Side-chain edits to a minibinder against OLC1v1004829C1

The target is OLC1v1004829C1, a protein from a flowering plant (Mesangiospermae). The sequence used here may be just one domain of it.

Target sequence: MDQDDSCRGRGRNKYFWTEDEVQILIQVLQSMACDPSWKTDSGFKSNYMSEVLKRILDIMPNFTKKVTPHLESKIKWLKSKFHCIIDMLRESGCQWNDVEQKIACEKQWFDSYCQTHKEANGMWDFKFPYLNQLELVYGRDRATGTELTLLFSSSAEKSVSQEF

Starting binder, a helical minibinder of 81 residues: SEQELRELRAALDERMAKVKKAAAEGDLGSIKDNLEEFKIAYGELRAEGASPAEIALIKAYIAEAKRIKKEVEERIARENQ

Folding the sequences together gives this model.
């Protein structure tokens, strides 16, 4: 009996994203972000999620999720959380804890930030293990202002090595 | 259908077990991560036209996960006094 991964997909992949599915999605997004035929300085082409699905199926033929609503919903969530965190990290009172994969700031600063940034509610002690991986996808988006590569220290180099 | 509702409940129970394990470990970050996954699944179910019974079920699981999160937050606060 194989105890490793066989139990994780039994009828439950329909309702939730597995970690394998999320990792494959991010790897596909990374690959497409480096492809000028799919991403420019102004963002991904409007139909890019159909190509994302095609590439996921090449890697994971048993993938059952669809562009609408699954890719749309998950990508929106990933992008929203990424930008929310990056916006906090642009402030001098907030840093990234690469070991715990969480923002690092004083509670008073965070509470004050949330008064004017309601999207940040819930980000206290929130583990987001995709930040460094998504920097390769969204880190050069000029619509958000300052280049993200200037926000990271030597610790960011260690986090990038975890992306495989 | 009744089969679909049983399948949804099984998937929700599995995710809730992760919430409860994280709660026993005091791992608030993992509780919050799993709560986000419930909310994503809720939005997807609504977009697919899930039945009122399925919607009510996942909303109950979200409410329970929120309750567990609050209990853990309060426990951590007492321990830090």
């Amino acid at each position: 009996m194989d105890q490793d991964d066989s139990c994780r997909g039994r009828g439950r992949n329909k309702y939730f994203w597995t970690e394998d599915e999320v990792q494959i999605l991010i790897q596909v997004l990374q690959s497409m972000a480096c492809d000028p035929s799919w991403k420019t300085d102004s963002g991904f082409k409007s139909n890019y999620m159909s190509e994302v699905l095609k590439r996921i199926l090449d890697i994971m033929p048993n993938f059952t999720k669809k562009v609408t609503p699954h890719l749309e919903s998950k990508i929106k969530w990933l992008k929203s959380k990424f930008h929310c965190i990056i916006d906090m990290l642009r402030e001098s009172g907030c840093q990234w804890n690469d070991v715990e994969q969480k923002i690092a700031c004083e509670k008073q600063w965070f509470d004050s930030y949330c008064q004017t940034h309601k999207e940040a509610n819930g980000m206290w002690d929130f583990k987001f293990p995709y930040l460094n991986q998504l920097e390769l996808v969204y880190g050069r988006d000029r619509a958000t202002g300052t280049e993200l590569t200037l926000l990271f220290s030597s610790s960011a180099e260690k986090s990038v090595s975890q992306e495989f | 259908s009744e089969q679909e509702l049983r399948e949804l409940r099984a998937a929700l129970d599995e995710r809730m077990a992760k919430v409860k394990k994280a709660a026993a470990e005091g791992d608030l970050g993992s509780i919050k991560d799993n709560l986000e996954e419930f909310k994503i699944a809720y939005g997807e179910l609504r977009a697919e036209g899930a039945s009122p019974a399925e919607i009510a079920l996942i909303k109950a699981y979200i409410a329970e996960a929120k309750r567990i999160k609050k209990e853990v937050e309060e426990r951590i606060a007492r321990e830090n006094q």

The site on the target combines loops and helical surface. One loop presents the aromatic pair Tyr15 and Phe16, the helical part contributes Pro69, His70, Ser73, Lys74, Trp77 and Lys81, and another loop carries Gly122, Trp124, Asp125 and Phe126. The binder's first helix lies against the aromatic pair, while its second runs across all three regions.

All structures and effects on binding described here are computed, with none measured in the lab. Each design is made from the best one so far, which I call the parent sequence, and is compared with it.

When E44L is introduced into the parent sequence, predicted binding declines sharply. The binder's Glu44, on helix 2, hydrogen-bonds to target Trp17 and rests against Pro69, His70 and Ser73. With leucine there, the binder cannot be placed reliably on the target. Leucine's side chain has neither charge nor hydrogen-bonding atoms, so this spot probably needs at least one of those. Glu44 stays.

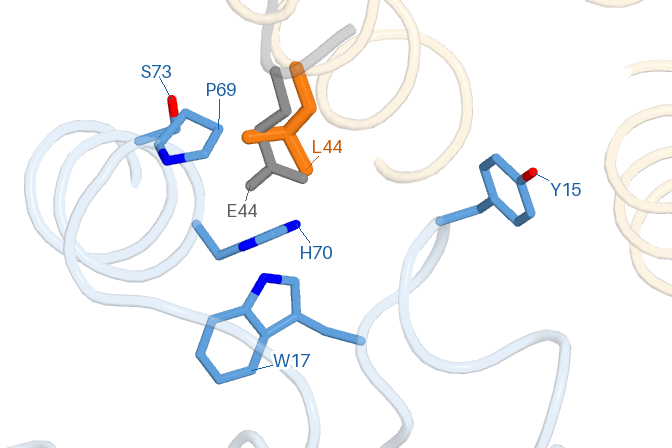
E44L beside target Trp17, Pro69, His70 and Ser73, with the old side chain in gray, the new one in orange and target residues in blue. In every panel, a dashed line is a polar contact in that particular model; the text counts only contacts that most of the models share.

The E7W/L8D variant of the binder loses predicted affinity and is set aside. On helix 1, Glu7 only grazes target Lys14 and Tyr15, whereas Trp7 lies against Gly11 and Arg12. However, Asp8 gives up most of Leu8's contact with target Tyr15, and the binder's Ala11 loses that ring too. A carboxylate is plausibly a poor cover for an aromatic ring, though either edit could be responsible.

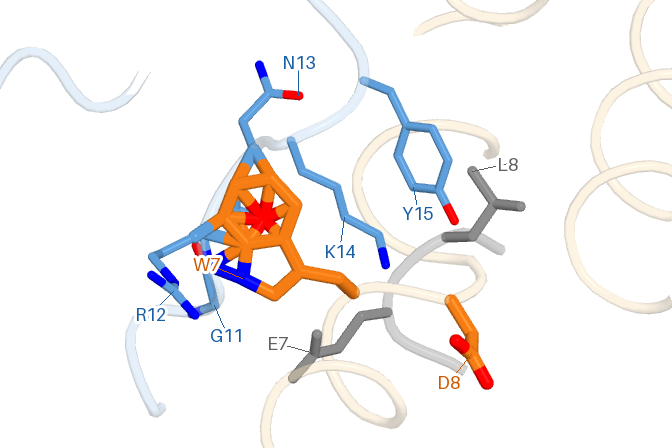
E7W/L8D beside target Gly11, Arg12, Lys14 and Tyr15.

The K32Q/E36D variant is predicted to bind the target far more avidly than the parent sequence. Both edits are on helix 2. Lys32 hydrogen-bonds to the backbone of target Trp124, while Gln32 instead settles against Gly122 and Phe126. Asp36 keeps Glu36's hydrogen bond and packing with target Trp77 and its salt bridge with Lys81, but no longer reaches Phe126. Farther along, the binder's Glu44 turns its contact with target Ser73 into a hydrogen bond, and its Asp27 comes near the like-charged target Asp125.

The shorter acid may hold the same partners while leaving Phe126 to the glutamine, but neither edit is tested alone. Both carry forward into the new parent sequence.

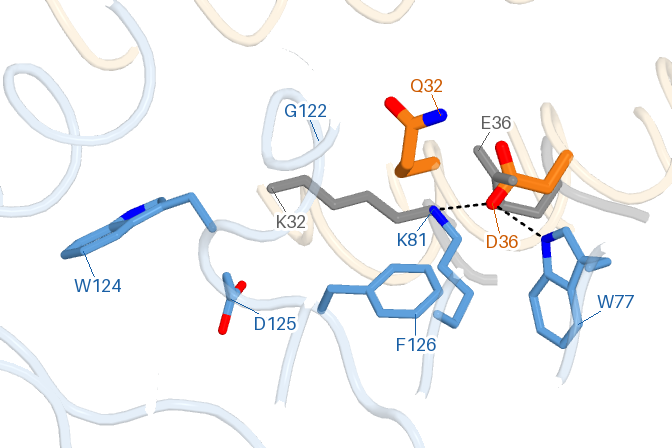
K32Q/E36D with target Trp77, Lys81, Gly122, Trp124 and Phe126.

The binder carrying A11W/G29R falls far short of the parent sequence in modelled binding. Ala11 on helix 1 sits against target Arg12, Tyr15 and Phe16, and Gly29 on helix 2 skims the target loop from Trp124 to Phe126. Two tiny residues become very large ones, so crowding is a reasonable guess, but the design yields no dependable complex to inspect. Neither edit is kept.

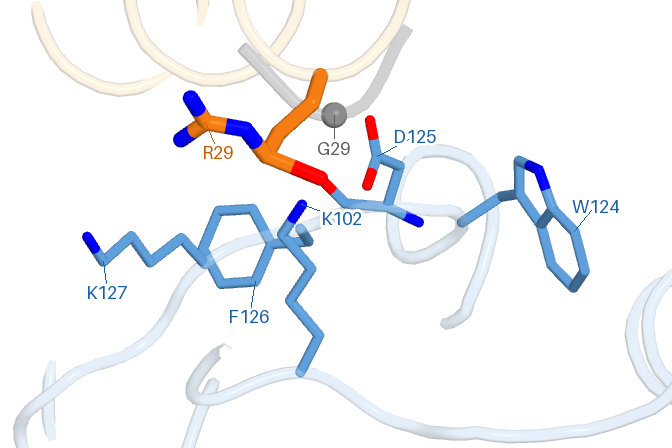
G29R near target Trp124, Asp125, Phe126 and Lys127.

For L12M/I40V, the computed effect on binding is strongly unfavorable, and the parent sequence stands. Met12 on helix 1 still touches target Phe16, and Val40 on helix 2 still touches Trp77, as their predecessors do. The only contact lost is between the binder's Ala11 and target Phe16, which hardly explains so large a drop.

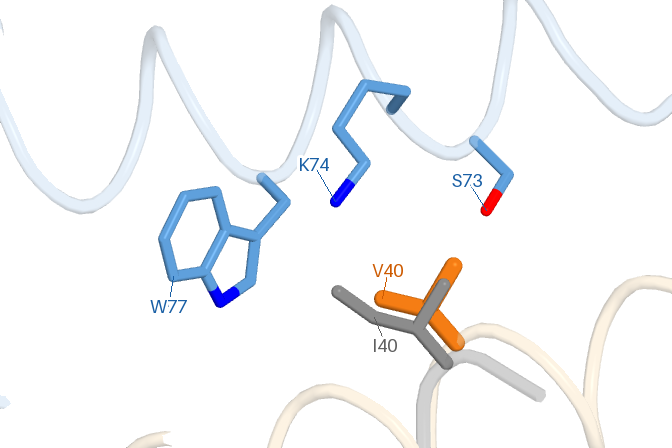
I40V with target Ser73, Lys74 and Trp77.

The D33H/F38Y variant is expected to bind the target about as well as the parent sequence. On helix 2, Asp33 lies at the fringe of target Trp77 and Phe126, and His33 makes fuller contact with Trp77. Tyr38 meets target Phe16 as Phe38 does, so the added hydroxyl seems tolerated. With no net gain, the pair is not adopted.

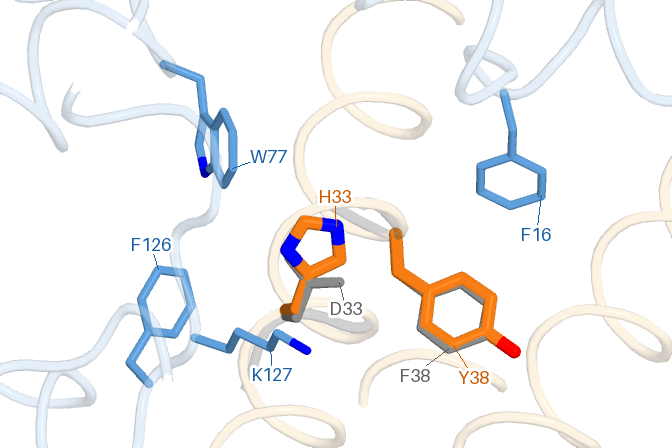
D33H/F38Y with target Phe16, Trp77 and Phe126.

When E44D goes into the parent sequence, predicted binding improves. Asp44 loses the glutamate's hydrogen bond to target Trp17 but keeps the one to Ser73, along with the packing against Pro69 and His70. The Trp17 bond therefore looks dispensable. My inference is that a shorter, less flexible acid holds its charge beside Ser73 and His70 at less cost. The parent sequence now carries K32Q/E36D/E44D.

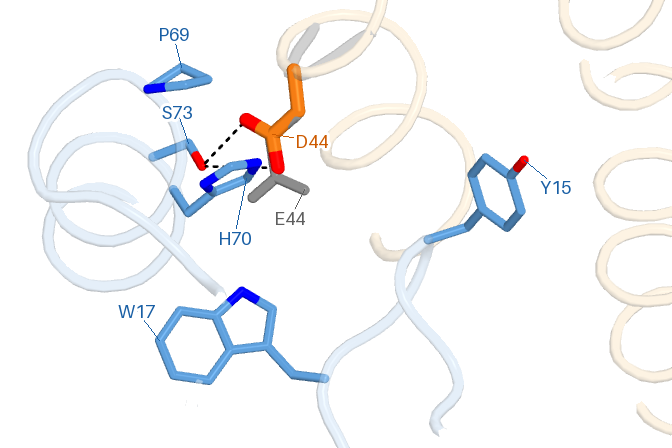
E44D among target Trp17, Pro69, His70 and Ser73.

The L8F variant keeps about the same predicted affinity. Phe8 on helix 1 leans on target Tyr15 just as Leu8 does. Either hydrophobic side chain appears able to cover the tyrosine, and a ring brings no evident advantage, so leucine remains.

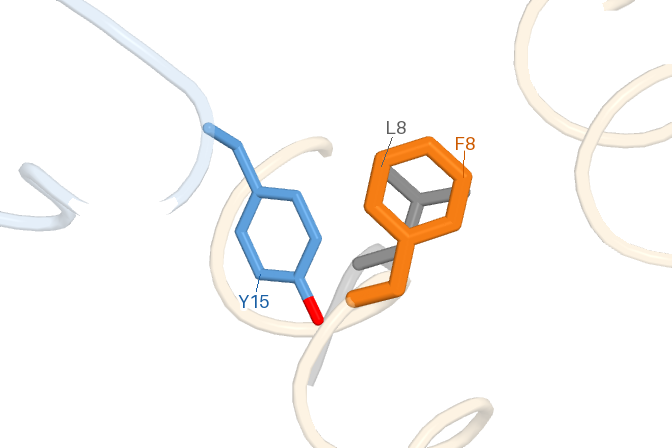
L8F beside target Tyr15.

The D44R/E54D variant is expected to bind far less avidly than the parent sequence and is discarded. No trustworthy bound arrangement emerges. Glu54 on helix 3 only brushes target Tyr15, whereas Asp44 is closely engaged with Pro69, His70 and Ser73. That makes the long, positive arginine the likelier culprit, although this design does not isolate it.

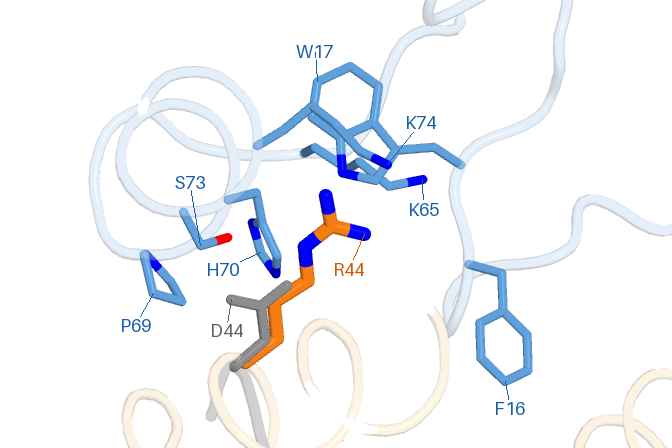
D44R laid onto the parent sequence's pose, with target Lys65, Pro69, His70, Ser73 and Lys74.

With Q32S/D44Q, the binder underperforms the parent sequence by a wide margin in predicted binding. Ser32 retains target Phe126 but loses Gly122. Gln44 preserves the aspartate's contacts and adds a hydrogen bond to the backbone of target Tyr15, while the binder's Lys39 and Tyr42 pick up target Phe164 and Glu163, respectively. The lost charge at 44, the reduced packing at 32, or both may outweigh these additions. The pair is dropped.

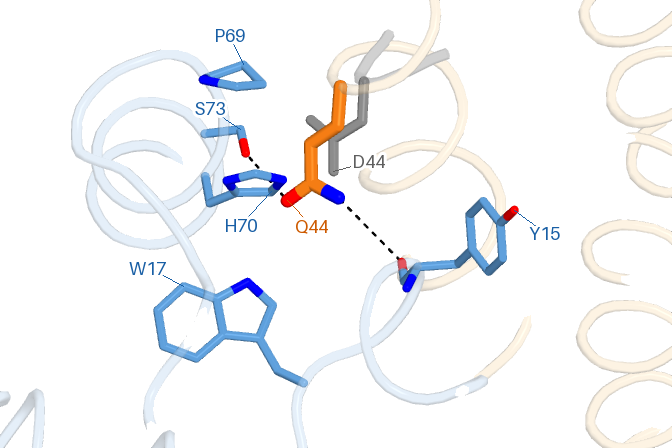
D44Q with target Tyr15, Pro69, His70 and Ser73.

The modelled effect of E48K is unfavorable for binding. Glu48, toward the end of helix 2, contacts target Pro69 and hydrogen-bonds to His70. Lys48 keeps only the proline contact. A carboxylate can accept a hydrogen bond from histidine and a charged lysine cannot, which probably accounts for the decline. Glu48 is retained.

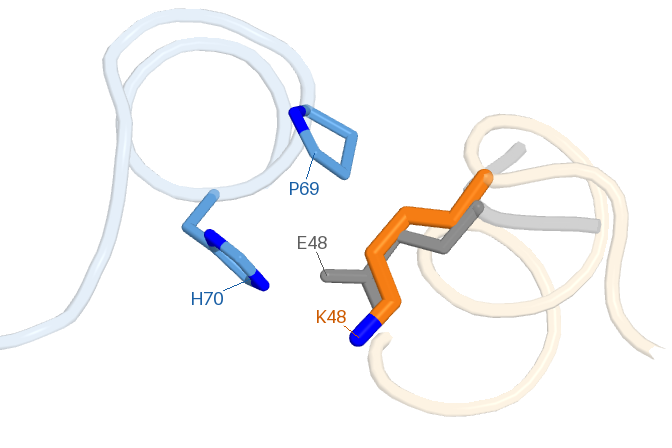
E48K beside target Pro69 and His70.

The D44P variant is predicted to bind the target much worse, so Asp44 stays. Pro44 touches target Pro69, His70 and Ser73 but forms no hydrogen bond to the serine. The binder's Ile40 gains a backbone hydrogen bond to Ser73 and contact with Lys74, while its Leu12 loses target Phe16. Besides removing the acid, proline may distort the helix that carries most of the interface.

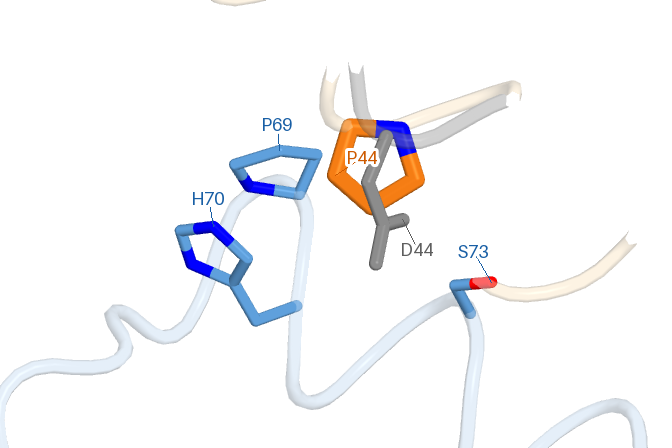
D44P with target Pro69, His70 and Ser73.

When A41M/L45W is introduced, computed binding declines steeply. On helix 2, Ala41 faces target Phe16 and Leu45 faces Tyr15. Met41 and Trp45 keep those partners, but the whole binder shifts on the target, suggesting too little room for the combined bulk. The parent sequence is unchanged.

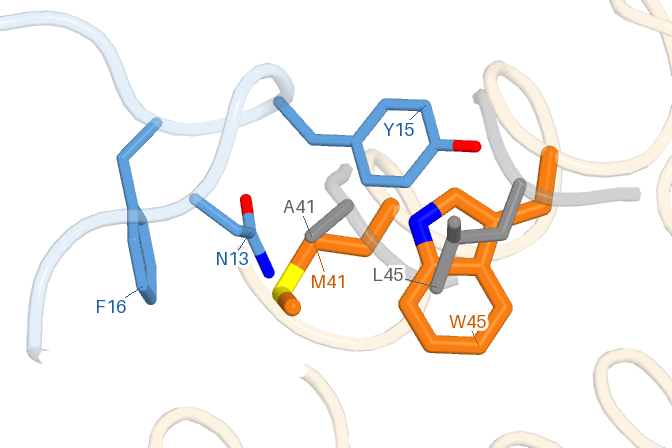
A41M/L45W with target Asn13, Tyr15 and Phe16.

The A11I/G29N variant loses a great deal of predicted affinity and is left behind. Ile11 contacts target Arg12 and Phe16 but lacks alanine's contact with Tyr15, and Asn29 reaches target Lys127 from a spot where glycine hardly meets the loop. The binder moves: its Glu37 gains a hydrogen bond to the backbone of target Trp17 and its Asp27 leaves Asp125, but its Gln32 loses Gly122 and its Asp36 loses the hydrogen bond to Trp77. As with A11W/G29R, enlarging both positions seems to upset the fit, and either could be the cause.

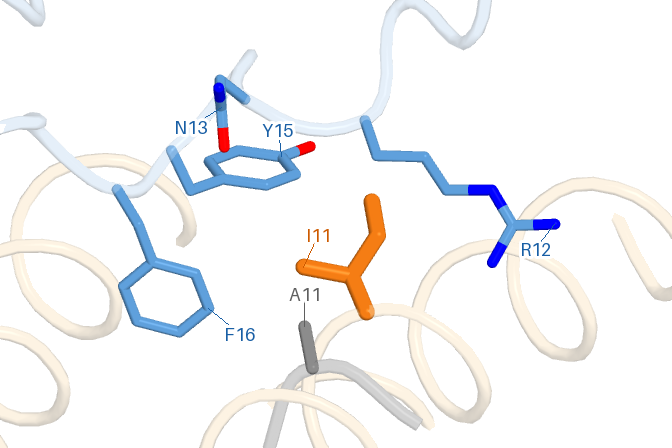
A11I beside target Arg12, Tyr15 and Phe16.

The A41S variant is expected to bind about as avidly as the parent sequence. Ser41 keeps alanine's contact with target Phe16 and adds a hydrogen bond to the backbone of Tyr15. Serine is apparently small enough to fit, but the bond may only repay the cost of stripping water from its hydroxyl. Ala41 remains.

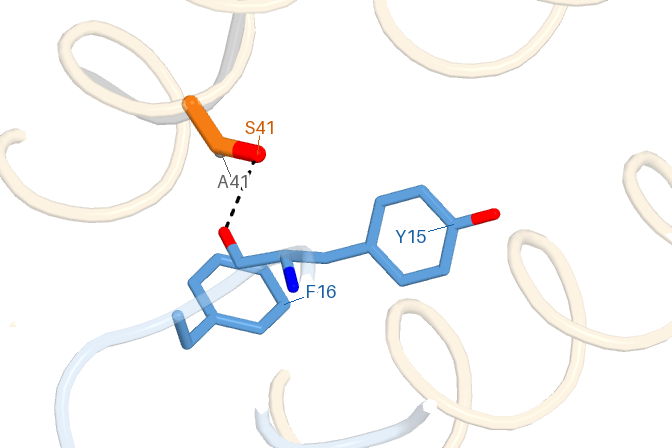
A41S with target Tyr15 and Phe16.

The binder carrying R15Q/D33W roughly matches the parent sequence in modelled binding and does not replace it. Gln15 on helix 1 rests on target Phe16 as Arg15 does. Asp33 touches target Phe126, while Trp33 spreads across Trp77, Phe126, Pro129 and Tyr130. There seems to be room for a large ring here, though the contacts don't explain why the pair brings no gain.

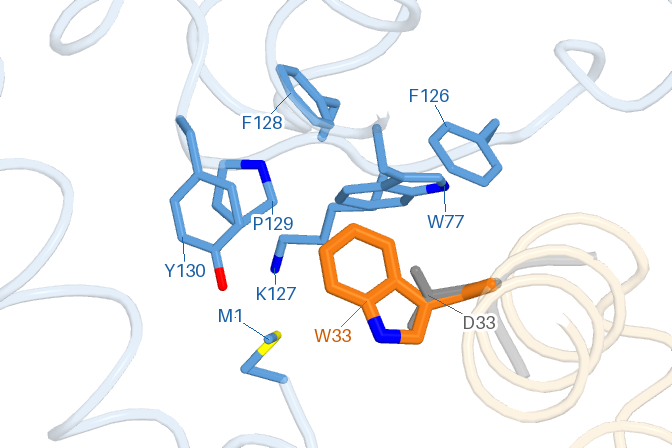
D33W with target Trp77, Phe126, Pro129 and Tyr130.

For G26N/E54M, the predicted effect on binding is neutral. Binder position 26 is in a loop and makes no lasting target contact as either glycine or asparagine. Met54 on helix 3 meets target Tyr15 more fully than Glu54, and the binder's Glu4 gains a salt bridge with target Lys14. These contacts may be too peripheral to matter, and neither edit is taken up.

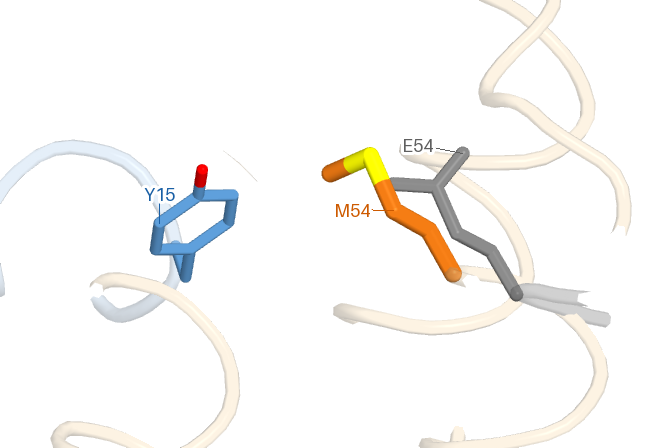
E54M beside target Tyr15.

The best design overall is K32Q/E36D/E44D, which has a confidently modelled interface and is predicted to bind far better than the starting binder.

Final sequence: SEQELRELRAALDERMAKVKKAAAEGDLGSIQDNLDEFKIAYGDLRAEGASPAEIALIKAYIAEAKRIKKEVEERIARENQ

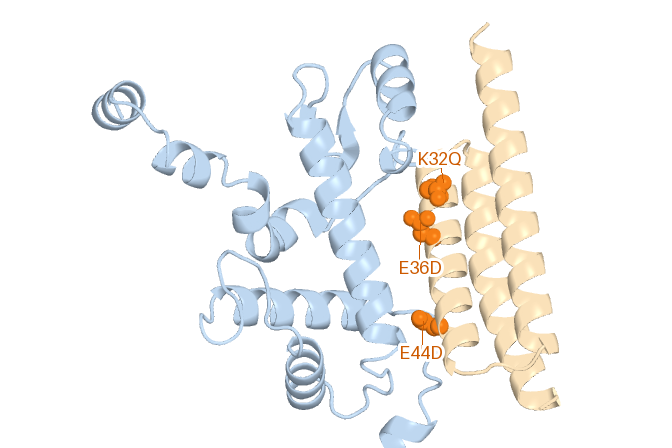
The whole final complex, with the target in pale blue, the binder in pale orange and the K32Q/E36D/E44D side chains as orange spheres.

For this target, the predictions favor a second helix with well-placed acids. Binder Asp36 engages target Trp77 and Lys81, Glu37 pairs with Lys74, Asp44 hydrogen-bonds to Ser73 beside His70, and Glu48 hydrogen-bonds to His70. The evidence is clearest at 44, where aspartate beats glutamate and every design without an acid fares far worse. Gln32, against target Gly122 and Phe126, is favored together with Asp36.

They also favor close, largely hydrophobic packing on the target's rings: binder Leu8 (or phenylalanine) and Leu45 on Tyr15, Leu12 and Phe38 on Phe16, and Ile40 on Trp77, with small residues at 11, 29 and 41. Extra contacts from positions 33 and 54 bring no predicted benefit in the pairs tried. Avoid leucine or proline at 44 and lysine at 48. On the evidence of paired edits, also be wary of an acid at 8, added bulk at 11 and 29 or at 41 and 45, and even conservative swaps at 12 and 40.